Researcher: The target is an acyltransferase from Micrococcales, possibly a single domain of it: MHVLAGLQLSGHADVVLGEGVFVNVDCFIDAQADVTIGDHVSLGDHVRLISSTHRDGSSRKRAGALTGRPVSIGSGTWIGSGTTVLPGVNVGAGCVIAAGSMVTEDCEPDSLYAGVPARLKRRLT

The starting design is a 77-residue minibinder: MLSFMAKYINILFKLIKLDNSGKSSKKSIKKEIKKYEKEVKNSKDSKTKSAKNFLKVLKKFEKLVDKGKTVTVDDFQ

How does it sit?

Modeller: All structures and binding outcomes here are computed predictions, not measurements. Binder L2 and F4 pair backbone to backbone with target V3 and M1, while binder S3 hydrogen-bonds to target H2. The binder's first helix lays A6, I9, N10, F13 and K17 across the site, with F13 among target L7, L9, V15 and L17. In the binder's tail, V73, D74 and Q77 reach the target's stretch from V3 to L9. This design is our first reference.

Researcher: Does the S50D variant still hold onto the target as well as before?

Modeller: Yes, and it is predicted to hold even better. Neither residue at this third-helix position makes steady target contact, so the interface does not explain the gain. S50D joins the reference.

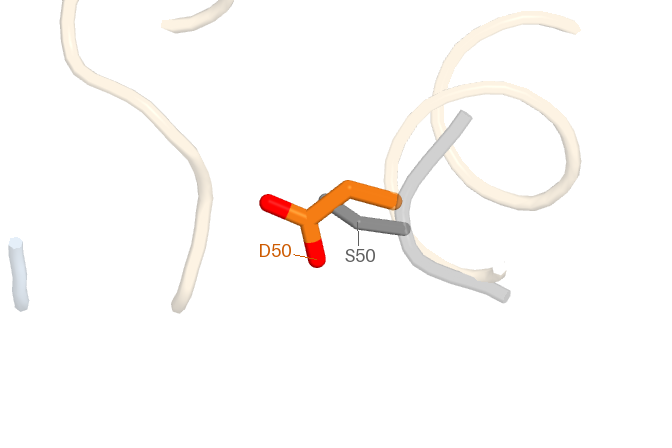
S50D, with the old side chain gray and the new orange; target residues, otherwise blue, are too distant to draw. Dashes in these pictures mark polar contacts in a single prediction; the description keeps to bonds found in a majority of the models.

Researcher: Does N10H impair binding?

Modeller: Yes, severely, in the prediction. Binder N10 rests against target V16 and hydrogen-bonds to the backbone of target L17. Histidine loses that bond and only grazes target V15 and V16, perhaps because its ring fits poorly.

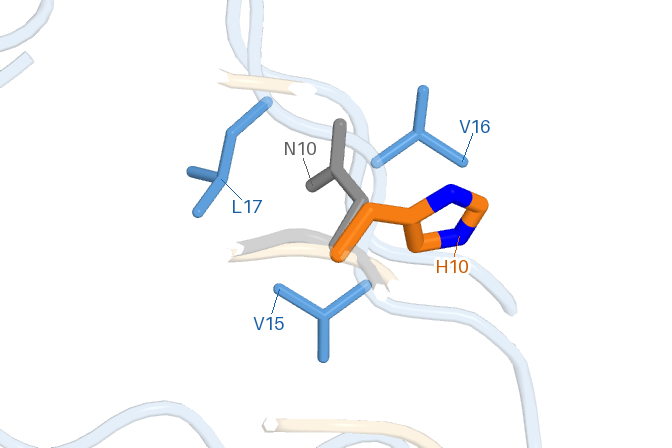
N10H beside target V15, V16 and L17.

Researcher: Is A6H expected to keep, gain or lose binding?

Modeller: Likely to lose a great deal. Histidine keeps alanine's contacts with target G18 and E19 and adds target M1, but the backbone hydrogen bond to E19 disappears. A small side chain may let the helix approach closely enough to form it.

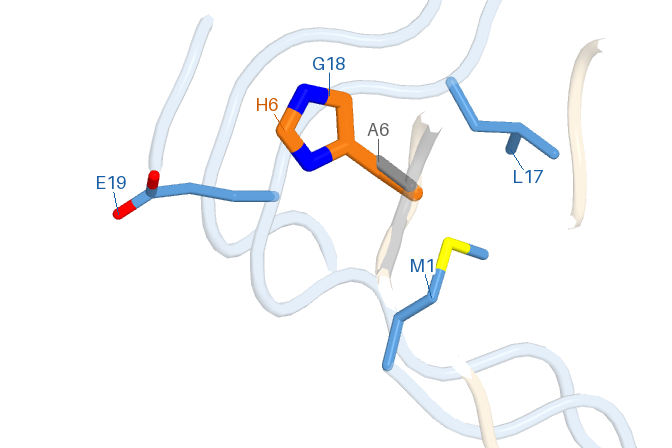
A6H beside target M1, G18 and E19.

Researcher: Tighter or looser after S3N with F13L?

Modeller: Looser, as modelled. Asparagine preserves the hydrogen bond to target H2 and adds packing there. Leucine retains target L9 and L17 but loses L7 and V15. This pair alone cannot tell us which mutation costs more.

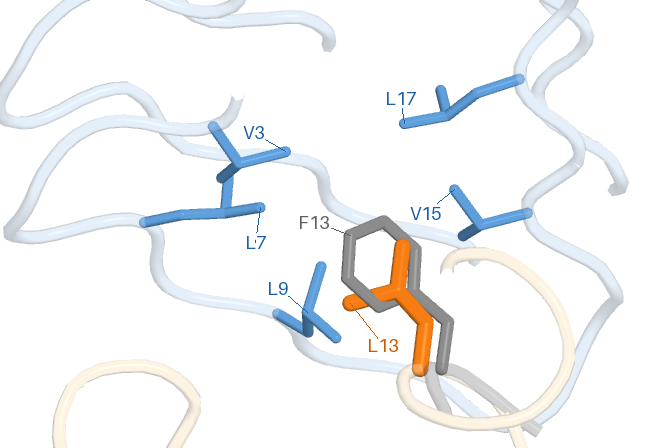
F13L among target L7, L9, V15 and L17.

Researcher: Does the variant with M1S and I16Y hold on as well as the reference?

Modeller: No, it is predicted to hold far less well. Binder M1 lies against target H2 and L4, while binder I16 skims target L9. Serine would offer less nonpolar surface and tyrosine more bulk, but the variant cannot be placed reliably, leaving the cause open.

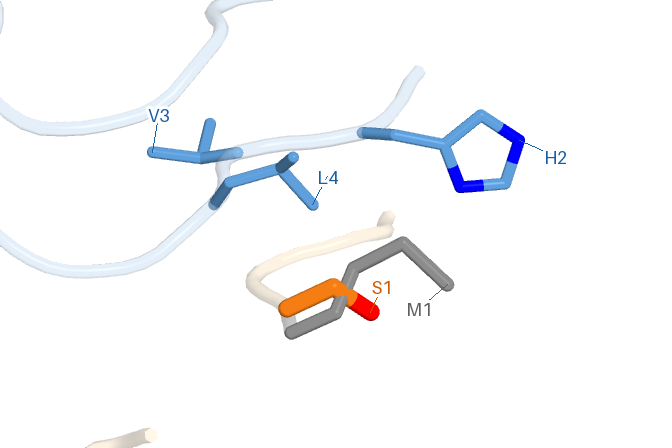
M1S overlaid on the reference pose, near target H2, V3 and L4.

Researcher: Does D74L impair binding?

Modeller: Yes, computed binding falls sharply. Binder D74 hydrogen-bonds to the backbone of target G6, which a leucine side chain cannot do. That may release the tail, although the variant's placement is too uncertain to tell.

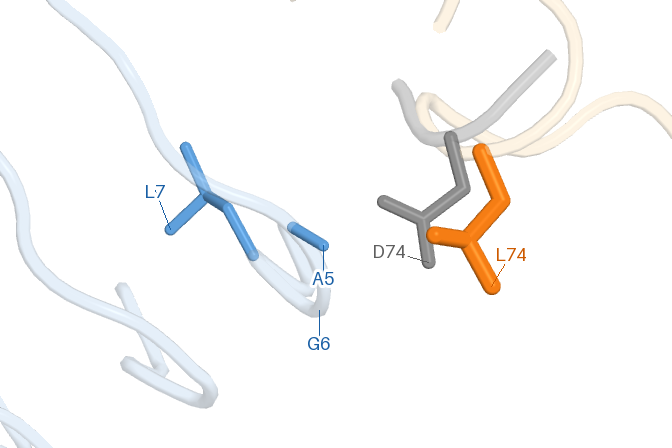
D74L overlaid on the reference pose, near target A5, G6 and L7.

Researcher: Should F13L alone keep, gain or lose binding?

Modeller: It is predicted to lose binding. Leucine again gives up target L7 and V15, and binder V73 loses target L9. The mutation therefore hurts without S3N, probably because phenylalanine spans more of this hydrophobic patch.

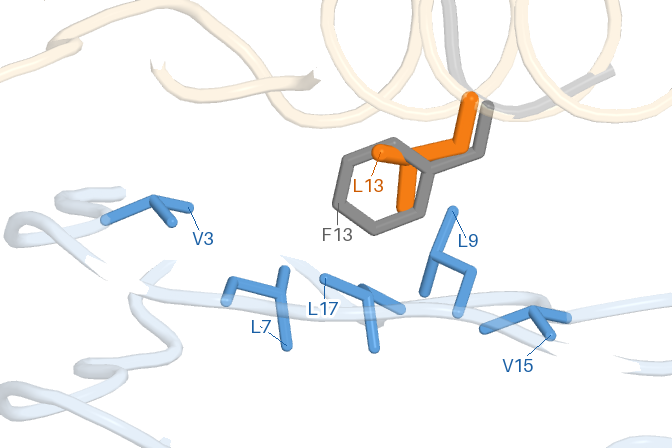
F13L among target V3, L7, L9, V15 and L17.

Researcher: Tighter or looser after K17L with K63R?

Modeller: Tighter, by prediction. Binder K17 hydrogen-bonds to the backbone of target S10 and G11; leucine trades those bonds for packing against target L9 and S10, keeping V15. Binder position 63, in the third helix, has no steady target contact either way. Extending the hydrophobic face is a plausible explanation, but this variant does not separate the mutations. Both join S50D in the reference.

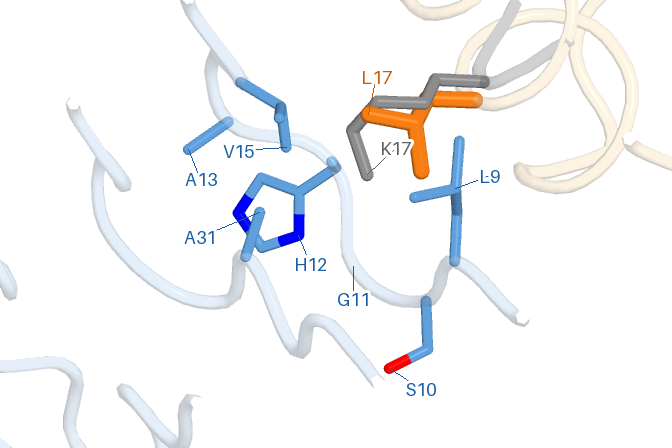
K17L near target L9, S10, G11 and V15.

Researcher: Does K7E hold on as well as this reference?

Modeller: Yes, about as well, in the model. Either side chain only brushes target E19, which may be why reversing this first-helix charge matters little. The reference keeps K7.

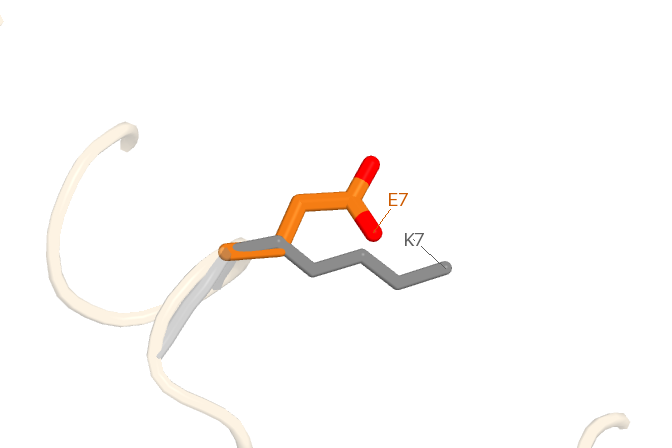
K7E, with no target residue near enough to draw.

Researcher: Do N20Q and F61M together impair binding?

Modeller: No, predicted binding is left intact. Binder N20 grazes target L9, and glutamine adds only a light touch on target S10. Binder position 61 makes no lasting target contact before or after. Neither mutation is carried forward.

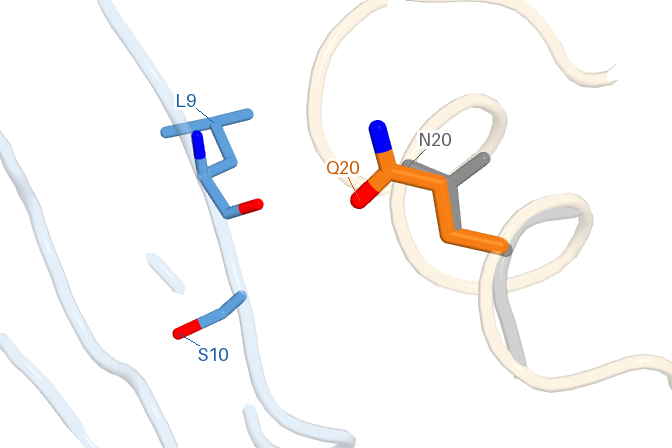
N20Q beside target L9 and S10.

Researcher: Would S3K keep, gain or lose binding?

Modeller: A large loss is expected. The binder adopts a different pose, with lysine against target D14 and V16 in place of serine's hydrogen bond to target H2. The long, positive side chain may favor the acidic D14 over the original arrangement.

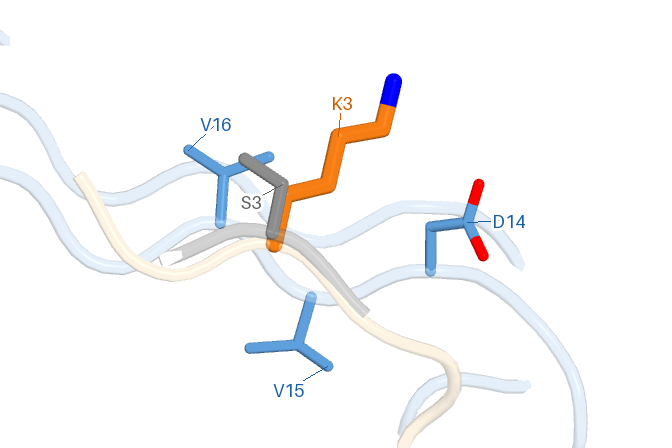
S3K near target D14, V15 and V16, with the old binder overlaid on the new pose.

Researcher: Tighter or looser after M1I with D74H?

Modeller: Much looser, as computed. Isoleucine preserves the contacts with target H2 and L4. Histidine touches target G6 without aspartate's hydrogen bond, and binder Q77 loses target A5. This points toward the tail, though neither mutation is isolated.

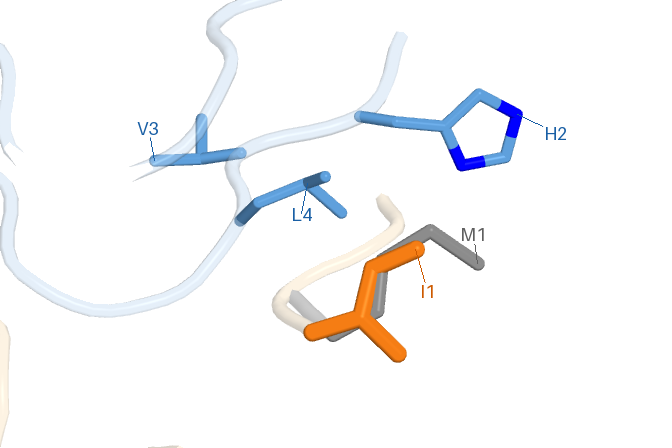
M1I beside target H2, V3 and L4.

Researcher: Does the binder hold on as well with S3D and L17K?

Modeller: No, its predicted hold is far weaker. Aspartate still hydrogen-bonds to target H2. The restored lysine bonds to the backbone of target A13 and keeps V15, but gives up leucine's contacts with target L9 and S10. Either the lost packing or the added charges could contribute.

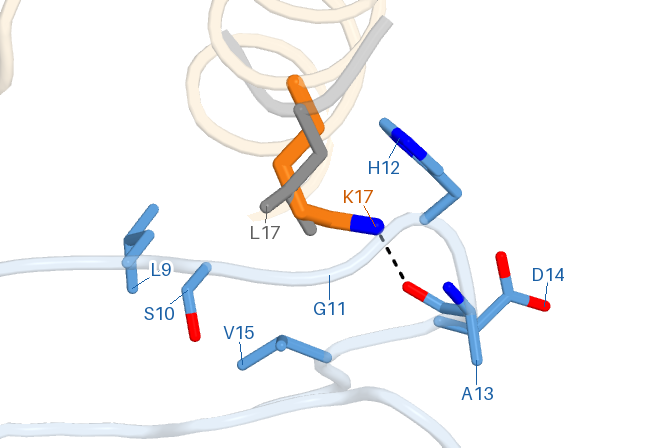
L17K near target L9, S10, A13 and V15.

Researcher: Does N10S impair binding?

Modeller: No, modelled binding is about unchanged. The hydrogen bond to target L17 goes, but binder A6 and I9 gain contact with that residue, possibly compensating. The bond thus seems dispensable, suggesting that histidine's problem here is bulk. The reference keeps N10.

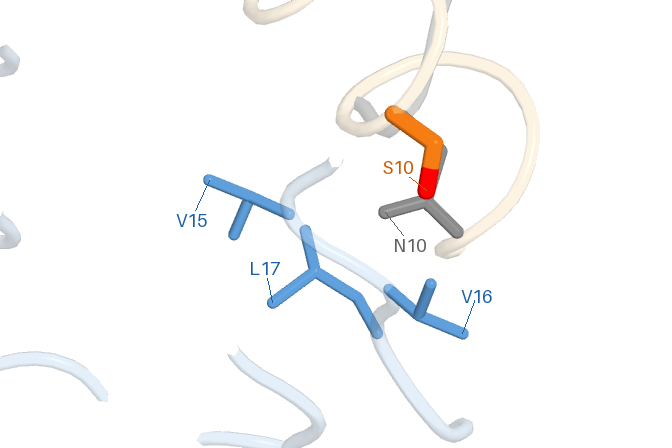
N10S beside target V15, V16 and L17.

Researcher: Is L2F expected to keep, gain or lose binding?

Modeller: Likely to lose it. The backbone bond to target V3 survives, and the ring adds packing against that residue, so the contacts do not explain the decline.

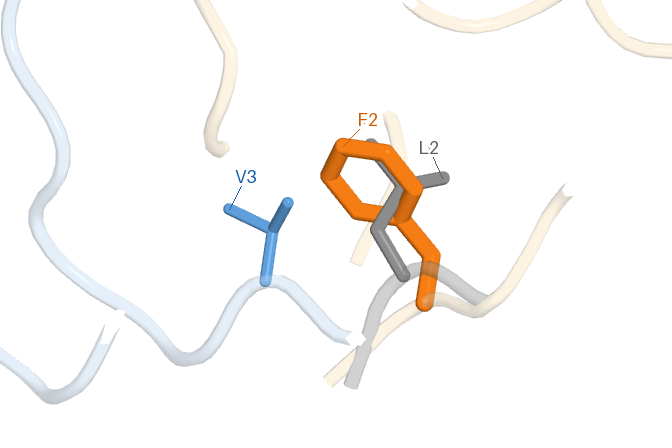
L2F beside target V3.

Researcher: Tighter or looser after binder L17F?

Modeller: Far looser, the prediction says. Phenylalanine keeps target L9, S10 and V15 and also reaches G11. A rigid ring may suit this spot less well than leucine, but the contacts show no clear cause.

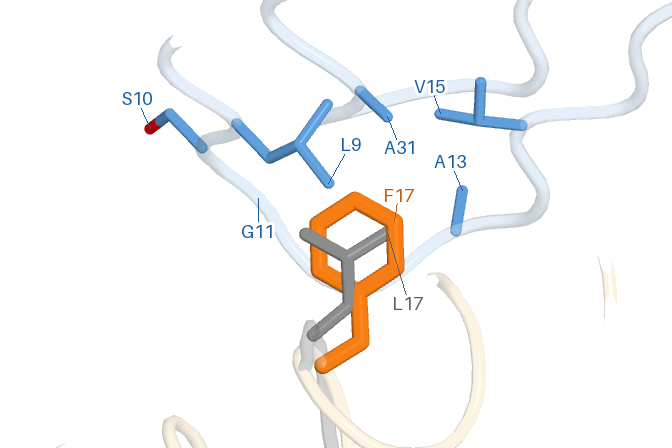
L17F near target L9, S10, G11 and V15.

Researcher: Does F4T hold on as well as the reference?

Modeller: No, it is predicted to hold much less well. Threonine loses the backbone bond to target M1, binder L2 loses its bond to target V3, and the strand shifts toward target G18 and E19. Phenylalanine may help position the strand even though its hydrogen bond uses only backbone.

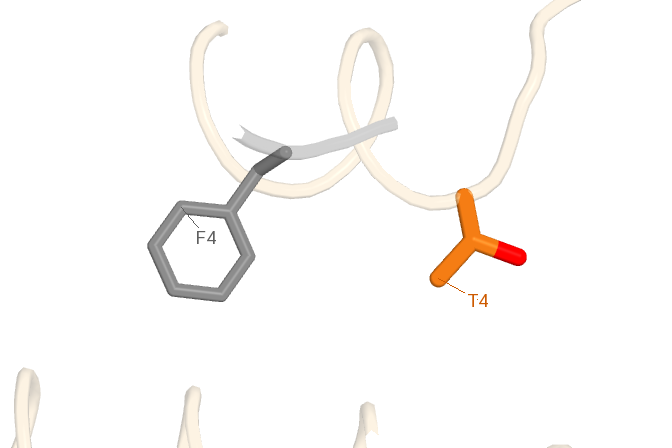
F4T, with the old binder overlaid on the new pose and no target residue close enough to draw.

Researcher: Do F13Y and V73M impair binding?

Modeller: Yes, predicted binding is greatly impaired. Binder F13 and V73 both lean on target L7 and L9. An added hydroxyl and a longer side chain might crowd that nonpolar patch, but no dependable pose emerges and neither mutation can be singled out.

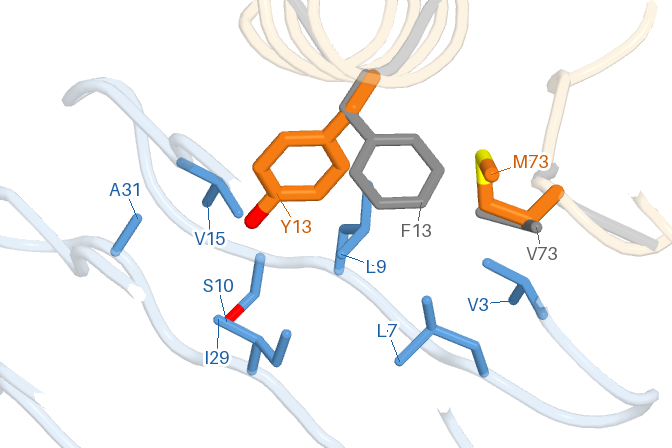
F13Y and V73M overlaid on the reference pose, near target V3, L7, L9 and V15.

Researcher: Should S3W keep, gain or lose binding?

Modeller: It is expected to lose binding. Tryptophan maintains a hydrogen bond to target H2 and adds packing there, so the contacts leave the loss unexplained.

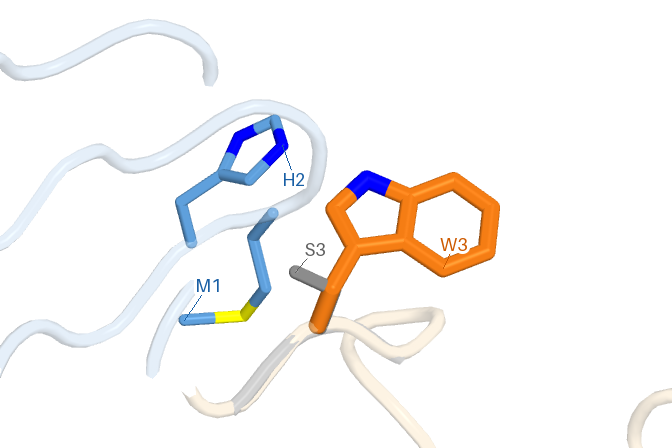
S3W beside target M1 and H2.

Researcher: Which design comes out best overall?

Modeller: The one carrying S50D, K17L and K63R, which has a confidently modelled interface and far better predicted binding than the start: MLSFMAKYINILFKLILLDNSGKSSKKSIKKEIKKYEKEVKNSKDSKTKDAKNFLKVLKKFERLVDKGKTVTVDDFQ

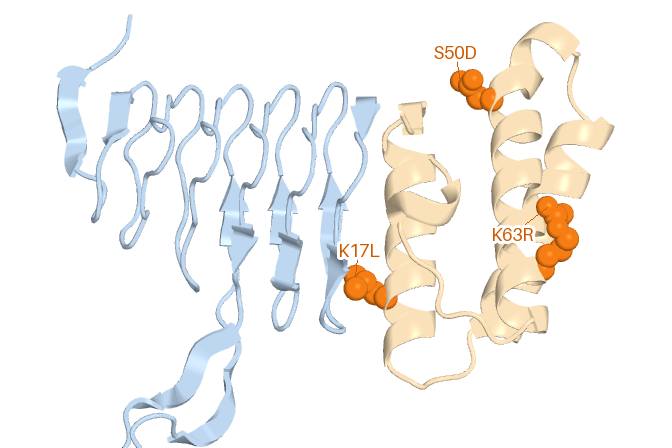
The final complex, with the target pale blue, the binder pale orange, and S50D, K17L and K63R as orange spheres.

Researcher: What does this target want from a binder?

Modeller: The predictions favor a short strand paired with the target's first three residues, keeping binder M1, L2 and F4 around a small, polar S3. On the helix, they favor alanine at 6, compact asparagine or serine at 10, phenylalanine at 13 over the hydrophobic patch, and leucine at 17, seen only alongside R63. In the tail, they favor keeping nonpolar V73 against target L7 and L9, with D74 and Q77 hydrogen-bonding to the target's backbone. Away from the interface, binder D50 also helps.

They disfavor bulkier side chains at binder positions 2, 3, 6 and 10, phenylalanine at 17, smaller replacements for F4 or F13, and losing the hydrogen-bonding side chain at 74. Extra contact is a poor guide here, since several larger residues touch more of the target yet weaken predicted binding.